Target, a bacterial DUF86 domain-containing protein: MQLNVDKLLLDVVSACEDMLAFHEGITFDAFLQDKMLQLATERQFEIIGEAIARLSRIDDVRLQKNIPEYRNIIGFRNVIAHGYDVIDQAVLWDFAAHKVPDLLVRVKSYN

Starting nanobody: DVQLQASGGGSVQAGGSLRLSCVASQNIENIFSMGWYRQVPGSQRERVALIAEYSTDYAGSVEGRFTISRDNAKNSIYLQMNNLKPEDSAVYYCRALAPGIYWGQGTQVTVSS

Predicted complex (target, then binder):
Amino acid sequence: MQLNVDKLLLDVVSACEDMLAFHEGITFDAFLQDKMLQLATERQFEIIGEAIARLSRIDDVRLQKNIPEYRNIIGFRNVIAHGYDVIDQAVLWDFAAHKVPDLLVRVKSYN
Amino acid sequence: DVQLQASGGGSVQAGGSLRLSCVASQNIENIFSMGWYRQVPGSQRERVALIAEYSTDYAGSVEGRFTISRDNAKNSIYLQMNNLKPEDSAVYYCRALAPGIYWGQGTQVTVSS
Repeated sequence: MQLNVDKLLLDVVSACEDMLAFHEGITFDAFLQDKMLQLATERQFEIIGEAIARLSRIDDVRLQKNIPEYRNIIGFRNVIAHGYDVIDQAVLWDFAAHKVPDLLVRVKSYN
Repeated sequence: DVQLQASGGGSVQAGGSLRLSCVASQNIENIFSMGWYRQVPGSQRERVALIAEYSTDYAGSVEGRFTISRDNAKNSIYLQMNNLKPEDSAVYYCRALAPGIYWGQGTQVTVSS
């Protein structure tokens, strides 16, 4: 349903915006020393990945068009959900610093 | 499913150098990170070095001595190990973090004093 799509897109926007706020002014070295920020970052990627997974089941064609890397987003959430300490903090940092800003733009312009 | 083939292990005197290679069987565009882990008998595997798209990270015990690098055209990563010490002796494993976790076969590094 269209309302379900709009809600899922809003969930992604909100999680991306929270992620950017959490990381404002944070260096990689500071991130590596901040366990609370690491856990919050993991949580936001779980929220994003779950919303994208649900979106893929109801709006796959537009999702592929707007966010062609979406399967990697879902896959990363699955690794977080099943891993105990398998997620390298450098990967969390790279995604938060270099992937989330672009994802936010694409979700806000989703069409 | 990613298959990883590691090579380059061997025996070397303390202070020497070795270069490990790890080739992925498939396109690494969907790999979140690759890295090297090592294990001595009776211990857990420990992370040695990691390379992601924009960053690298090293265990403190190897920083300044080891360098991880990536050649995307060859679907490969490398570990240049300089100033090797006896405590670096271990079986070294290549790992890929993708949708899933994939391990290569171990390659033995032995550093004699």

The site is mostly helical, with an exposed hydrophobic surface around the target's Phe28, Phe76, Ala90, Val91 and Phe95, bordered by its acidic Asp88 and Asp94. Numbering runs sequentially along each chain, without an antibody scheme. All structures and binding outcomes here are computed, and none has been measured.

## Mutant 1

Problem: With asparagine 30 to glutamate and phenylalanine 32 to serine in CDR1, does the binder become less sticky?

Solution: Yes, far less by prediction, and no reliable pose emerges. Binder Asn30 had no steady contact, but Phe32 lay against target Asn72, Gly75, Phe76 and Phe95. Losing that ring is the likelier cause, though the mutations come together.

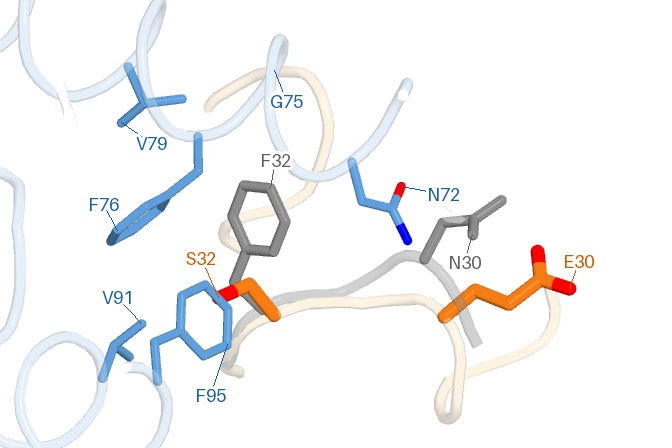
Asparagine 30 to glutamate and phenylalanine 32 to serine, overlaid on the parent's pose near target Phe76 and Phe95, with old side chains gray, new ones orange and target residues blue. Each close-up shows one of several predicted models, with close polar atoms joined by dashes; the text goes by what most predictions agree on, which may be fewer bonds.

## Mutant 2

Problem: Is isoleucine 31 to phenylalanine harmful or helpful?

Solution: Neither; it is predicted to be roughly neutral. Neither side chain at this CDR1 position steadily meets the target, so the starting design remains the parent sequence.

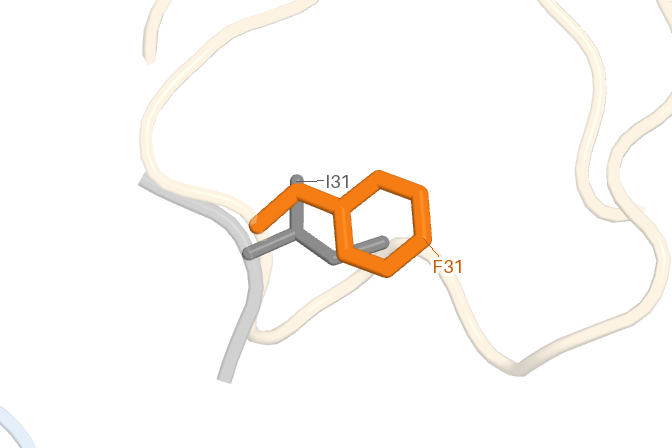
Isoleucine 31 to phenylalanine, with no target residue close enough to draw.

## Mutant 3

Problem: Is the binder worse after aspartate 57 to isoleucine in CDR2?

Solution: No, it is predicted to bind better. The aspartate only grazed target Leu32 and Ala90, whereas isoleucine rests against target Phe28 and Ala90. A branched hydrocarbon probably suits this greasy patch better than a charge that prefers water. This becomes the parent sequence.

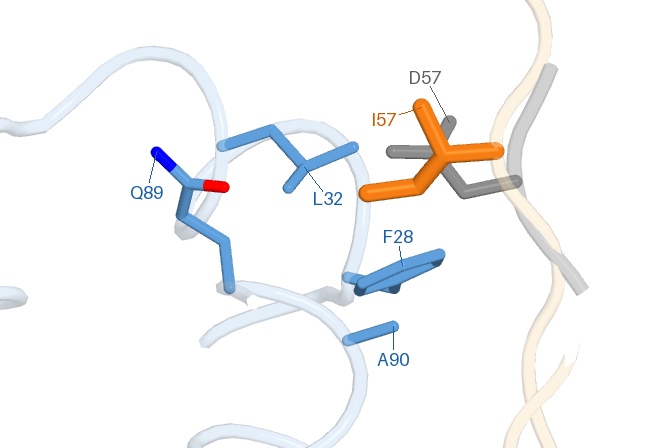
Aspartate 57 to isoleucine beside target Phe28, Leu32 and Ala90.

## Mutant 4

Problem: Does serine 55 to methionine in CDR2 favor or disfavor binding?

Solution: It strongly disfavors predicted binding. Serine hydrogen-bonds to target Asp94 through both backbone and side chain. Methionine reaches target Trp93 but loses those bonds, apparently a poor trade.

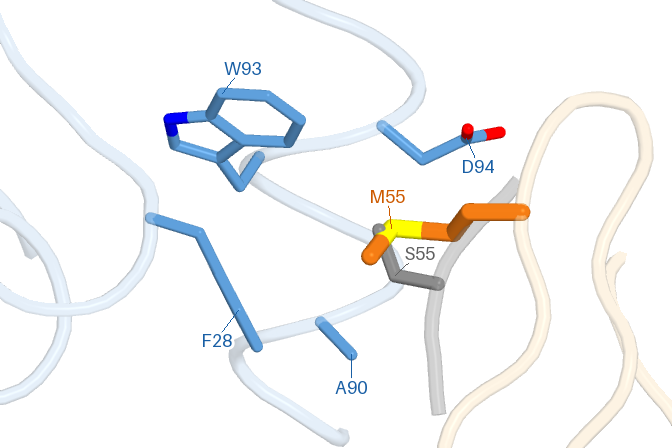
Serine 55 to methionine near target Trp93 and Asp94.

## Mutant 5

Problem: Does pairing glutamate 53 to proline with serine 55 to methionine make a better binder?

Solution: No, a worse one in the model. Proline touches target Phe95 but gives up glutamate's salt bridge to target Lys99 and backbone hydrogen bond to Asp94. Binder Met55 keeps its backbone bond here, but has no hydroxyl to offer.

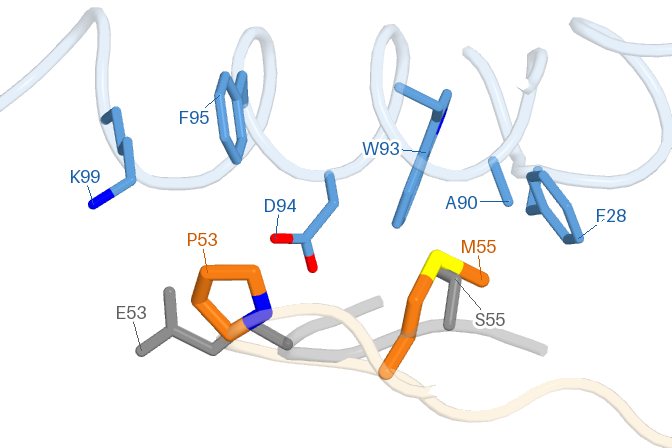
Glutamate 53 to proline and serine 55 to methionine near target Asp94, Phe95 and Lys99.

## Mutant 6

Problem: With alanine 52 to leucine in CDR2 and proline 99 to tryptophan in CDR3, does the binder become less sticky?

Solution: Yes, it is predicted to be much less sticky. Leucine keeps alanine's contacts with target Ala90 and Val91 and adds Asp94, while tryptophan, like proline, meets target Gly75. Binder Ser33 and Leu50 lose target Asp88. Added bulk may shift the fit, but neither mutation is isolated.

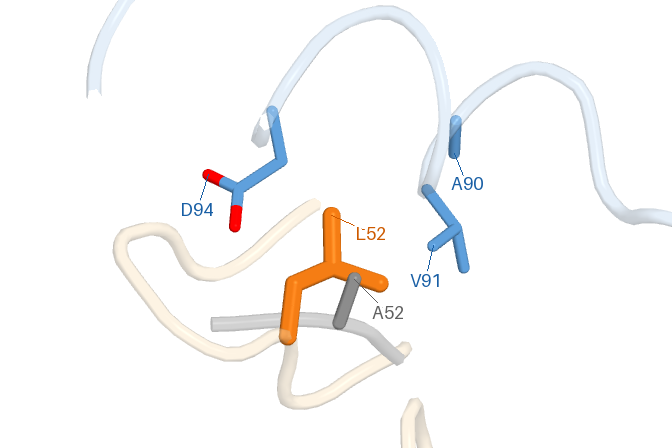
Alanine 52 to leucine beside target Ala90, Val91 and Asp94.

## Mutant 7

Problem: Are leucine 50 to serine in CDR2 and proline 99 to glutamate together harmful or helpful?

Solution: Helpful, the prediction says. Leucine merely leaned on target Asp88, while serine hydrogen-bonds to it, plausibly a better match for a carboxylate. Binder Glu99 leaves target Gly75 and only brushes Val79, and binder Arg95 loses its salt bridge to Asp88. Credit cannot be divided, and both mutations join Ile57 in the parent sequence.

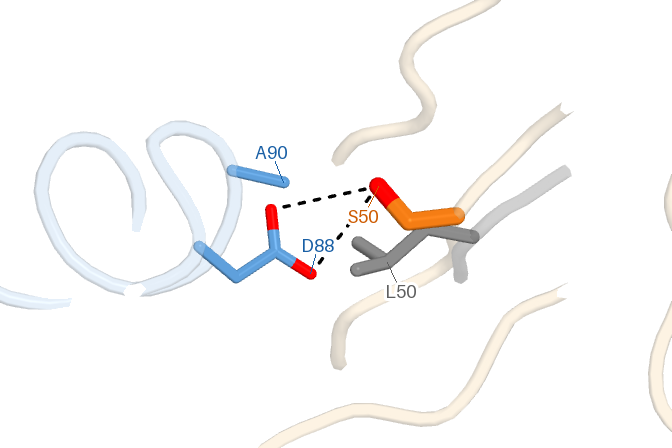
Leucine 50 to serine beside target Asp88 and Ala90.

## Mutant 8

Problem: Is this new parent a worse binder after glutamate 53 to proline and serine 55 to methionine?

Solution: Yes, far worse by prediction, with no trustworthy pose. The replaced residues bonded to target Asp94 and Lys99, so CDR2 probably loses its polar anchor.

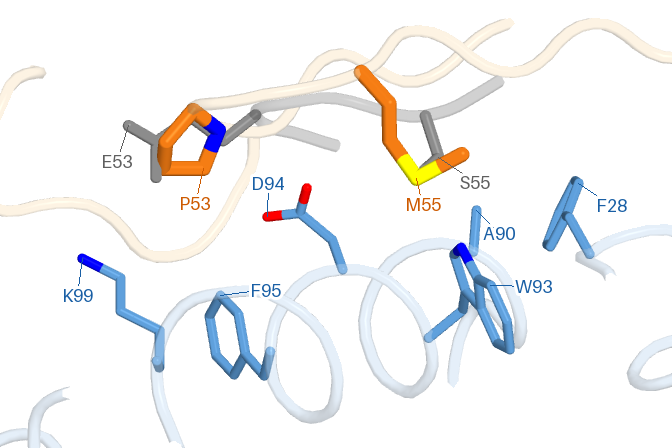
Glutamate 53 to proline and serine 55 to methionine with target Asp94 and Lys99.

## Mutant 9

Problem: Does serine 50 to phenylalanine favor or disfavor binding?

Solution: It heavily disfavors modelled binding. The ring contacts target Asp88, Ala90 and Val91, but serine's hydrogen bond to Asp88 disappears. Covering a carboxylate without bonding to it is probably costly.

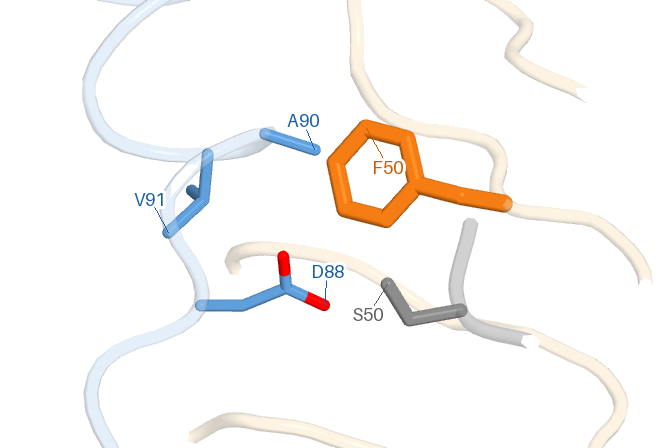
Serine 50 to phenylalanine against target Asp88, Ala90 and Val91.

## Mutant 10

Problem: Does serine 55 to methionine alone make the current parent a better binder?

Solution: No, a far worse one is predicted. Methionine again trades the hydrogen bonds to target Asp94 for contact with Trp93. Binder Ile57 also loses target Phe28, suggesting that the longer side chain disturbs its neighbor.

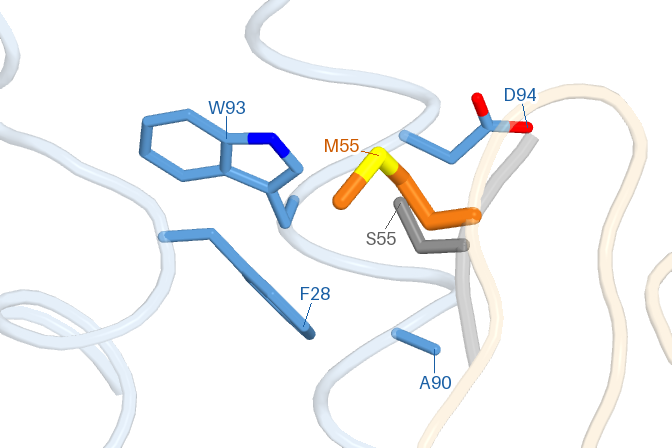
Serine 55 to methionine among target Phe28, Trp93 and Asp94.

## Mutant 11

Problem: With serine 55 to methionine and isoleucine 57 to aspartate, does the binder become less sticky?

Solution: Yes, much less in the model. Binder Met55 forms no hydrogen bond to target Asp94. Isoleucine spanned target Phe28, Leu32, Gln89 and Ala90, but aspartate keeps only Phe28, so polar and hydrophobic contacts both suffer.

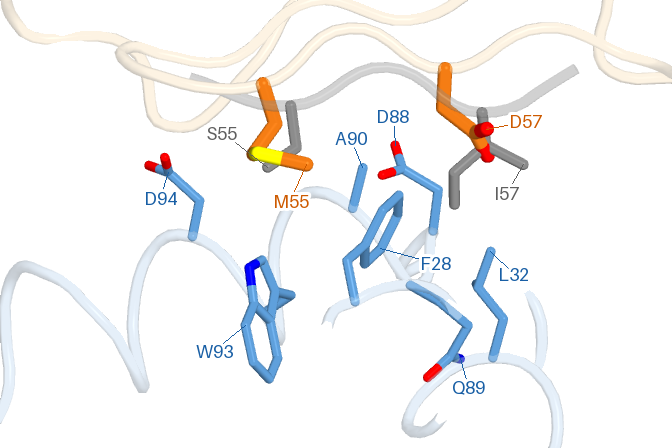
Serine 55 to methionine and isoleucine 57 to aspartate near target Phe28, Leu32 and Asp94.

## Mutant 12

Problem: Are glutamate 53 to proline and isoleucine 57 to aspartate together harmful or helpful?

Solution: Very harmful by prediction, leaving no dependable pose. Removing both the salt bridge to target Lys99 and the hydrophobic cover over target Phe28 may leave CDR2 too little grip.

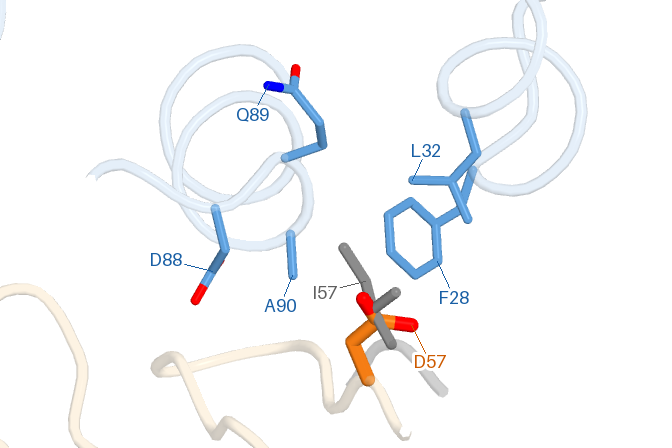
Isoleucine 57 to aspartate near target Phe28, Leu32 and Ala90.

## Mutant 13

Problem: Is the binder worse after serine 55 to aspartate and alanine 98 to phenylalanine?

Solution: Yes, it is predicted to bind far worse. Aspartate keeps the backbone bond to target Asp94, but replaces the hydroxyl's bond with a nearby like charge. In CDR3, phenylalanine only skims target Val79, as alanine did. Repulsion is the likely cause, though it is not tested separately.

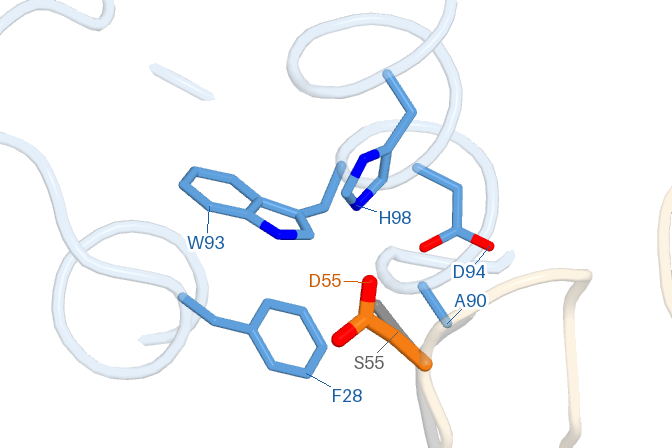
Serine 55 to aspartate beside target Phe28 and Asp94.

## Mutant 14

Problem: Does glutamate 53 to proline alone favor or disfavor binding?

Solution: It sharply disfavors predicted binding. The salt bridge to target Lys99 and the backbone bond to Asp94 both vanish. Proline has neither a charge nor a backbone NH, so either loss could explain the drop.

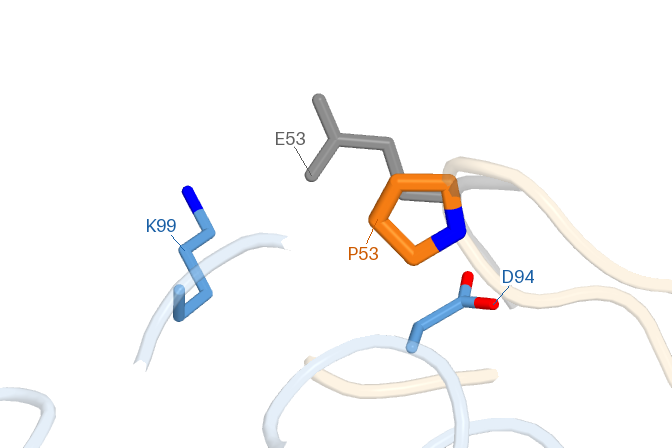
Glutamate 53 to proline near target Asp94 and Lys99.

## Mutant 15

Problem: Does isoleucine 57 to aspartate alone make a better binder?

Solution: No, a much worse one by prediction. Aspartate retains only target Leu32, while binder Arg47 and Ser50 lose their hydrogen bonds to target Gln89 and Asp88, respectively. Isoleucine seems to steady its surroundings as well as cover the patch.

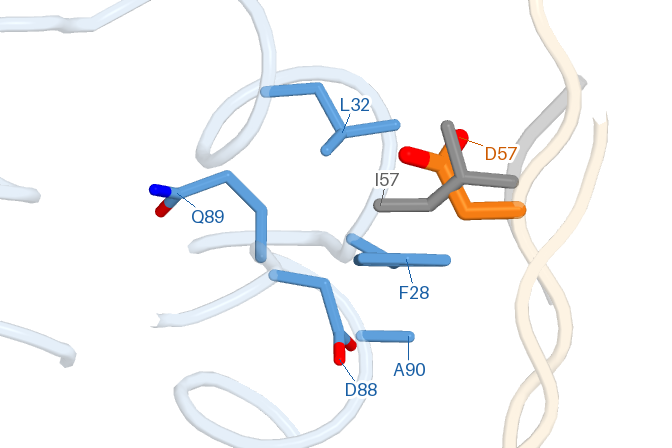
Isoleucine 57 to aspartate near target Leu32, Asp88 and Gln89.

## Mutant 16

Problem: With phenylalanine 32 to glycine, does the binder become less sticky?

Solution: Yes, it is predicted to be far less sticky. The ring nestled among target Gly75, Phe76, Val79, Val91 and Phe95, whereas glycine scarcely reaches Val91 and Phe95. That surface is probably left unfilled, consistent with the first mutant.

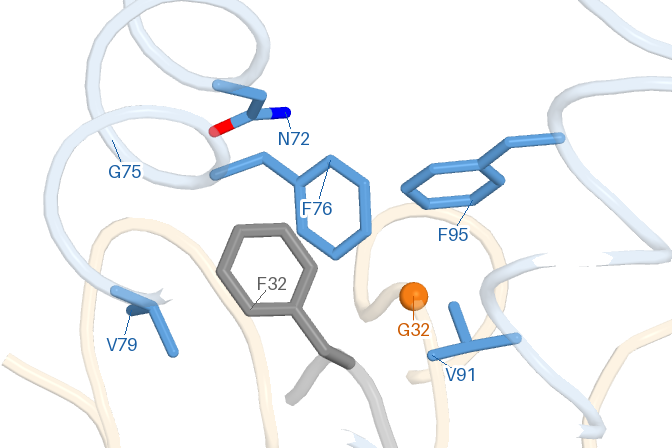
Phenylalanine 32 to glycine facing target Phe76, Val79, Val91 and Phe95.

## What the target wants

Mutant 7 is the best design, combining aspartate 57 to isoleucine, leucine 50 to serine and proline 99 to glutamate. It has a confidently modelled interface and is predicted to bind far better than the start.

Final sequence: DVQLQASGGGSVQAGGSLRLSCVASQNIENIFSMGWYRQVPGSQRERVASIAEYSTIYAGSVEGRFTISRDNAKNSIYLQMNNLKPEDSAVYYCRALAEGIYWGQGTQVTVSS

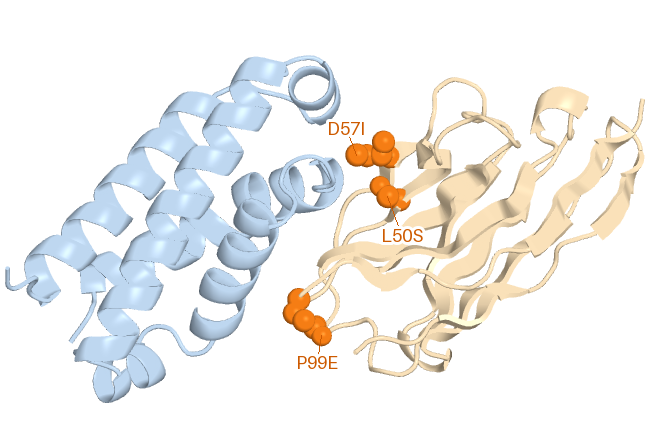
The final complex, with the target pale blue, the binder pale orange and side chains that differ from the start as orange spheres.

The predictions favor hydrophobic side chains at binder positions 32 and 57: an aromatic ring against target Phe76, Val91 and Phe95, and an isoleucine over target Phe28, Leu32 and Ala90. At the target's aspartates they favor small hydroxyl residues, with binder Ser50 bonding to Asp88 and Ser55 to Asp94. Binder Glu53 adds a backbone bond to Asp94 and a charge opposite target Lys99.

They argue against bulky hydrophobic residues at binder positions 50 and 55, proline at 53, aspartate at 57 and stripping the ring from 32. Aspartate at 55 and enlarging Ala52 also look unfavorable, though each appears only alongside another mutation.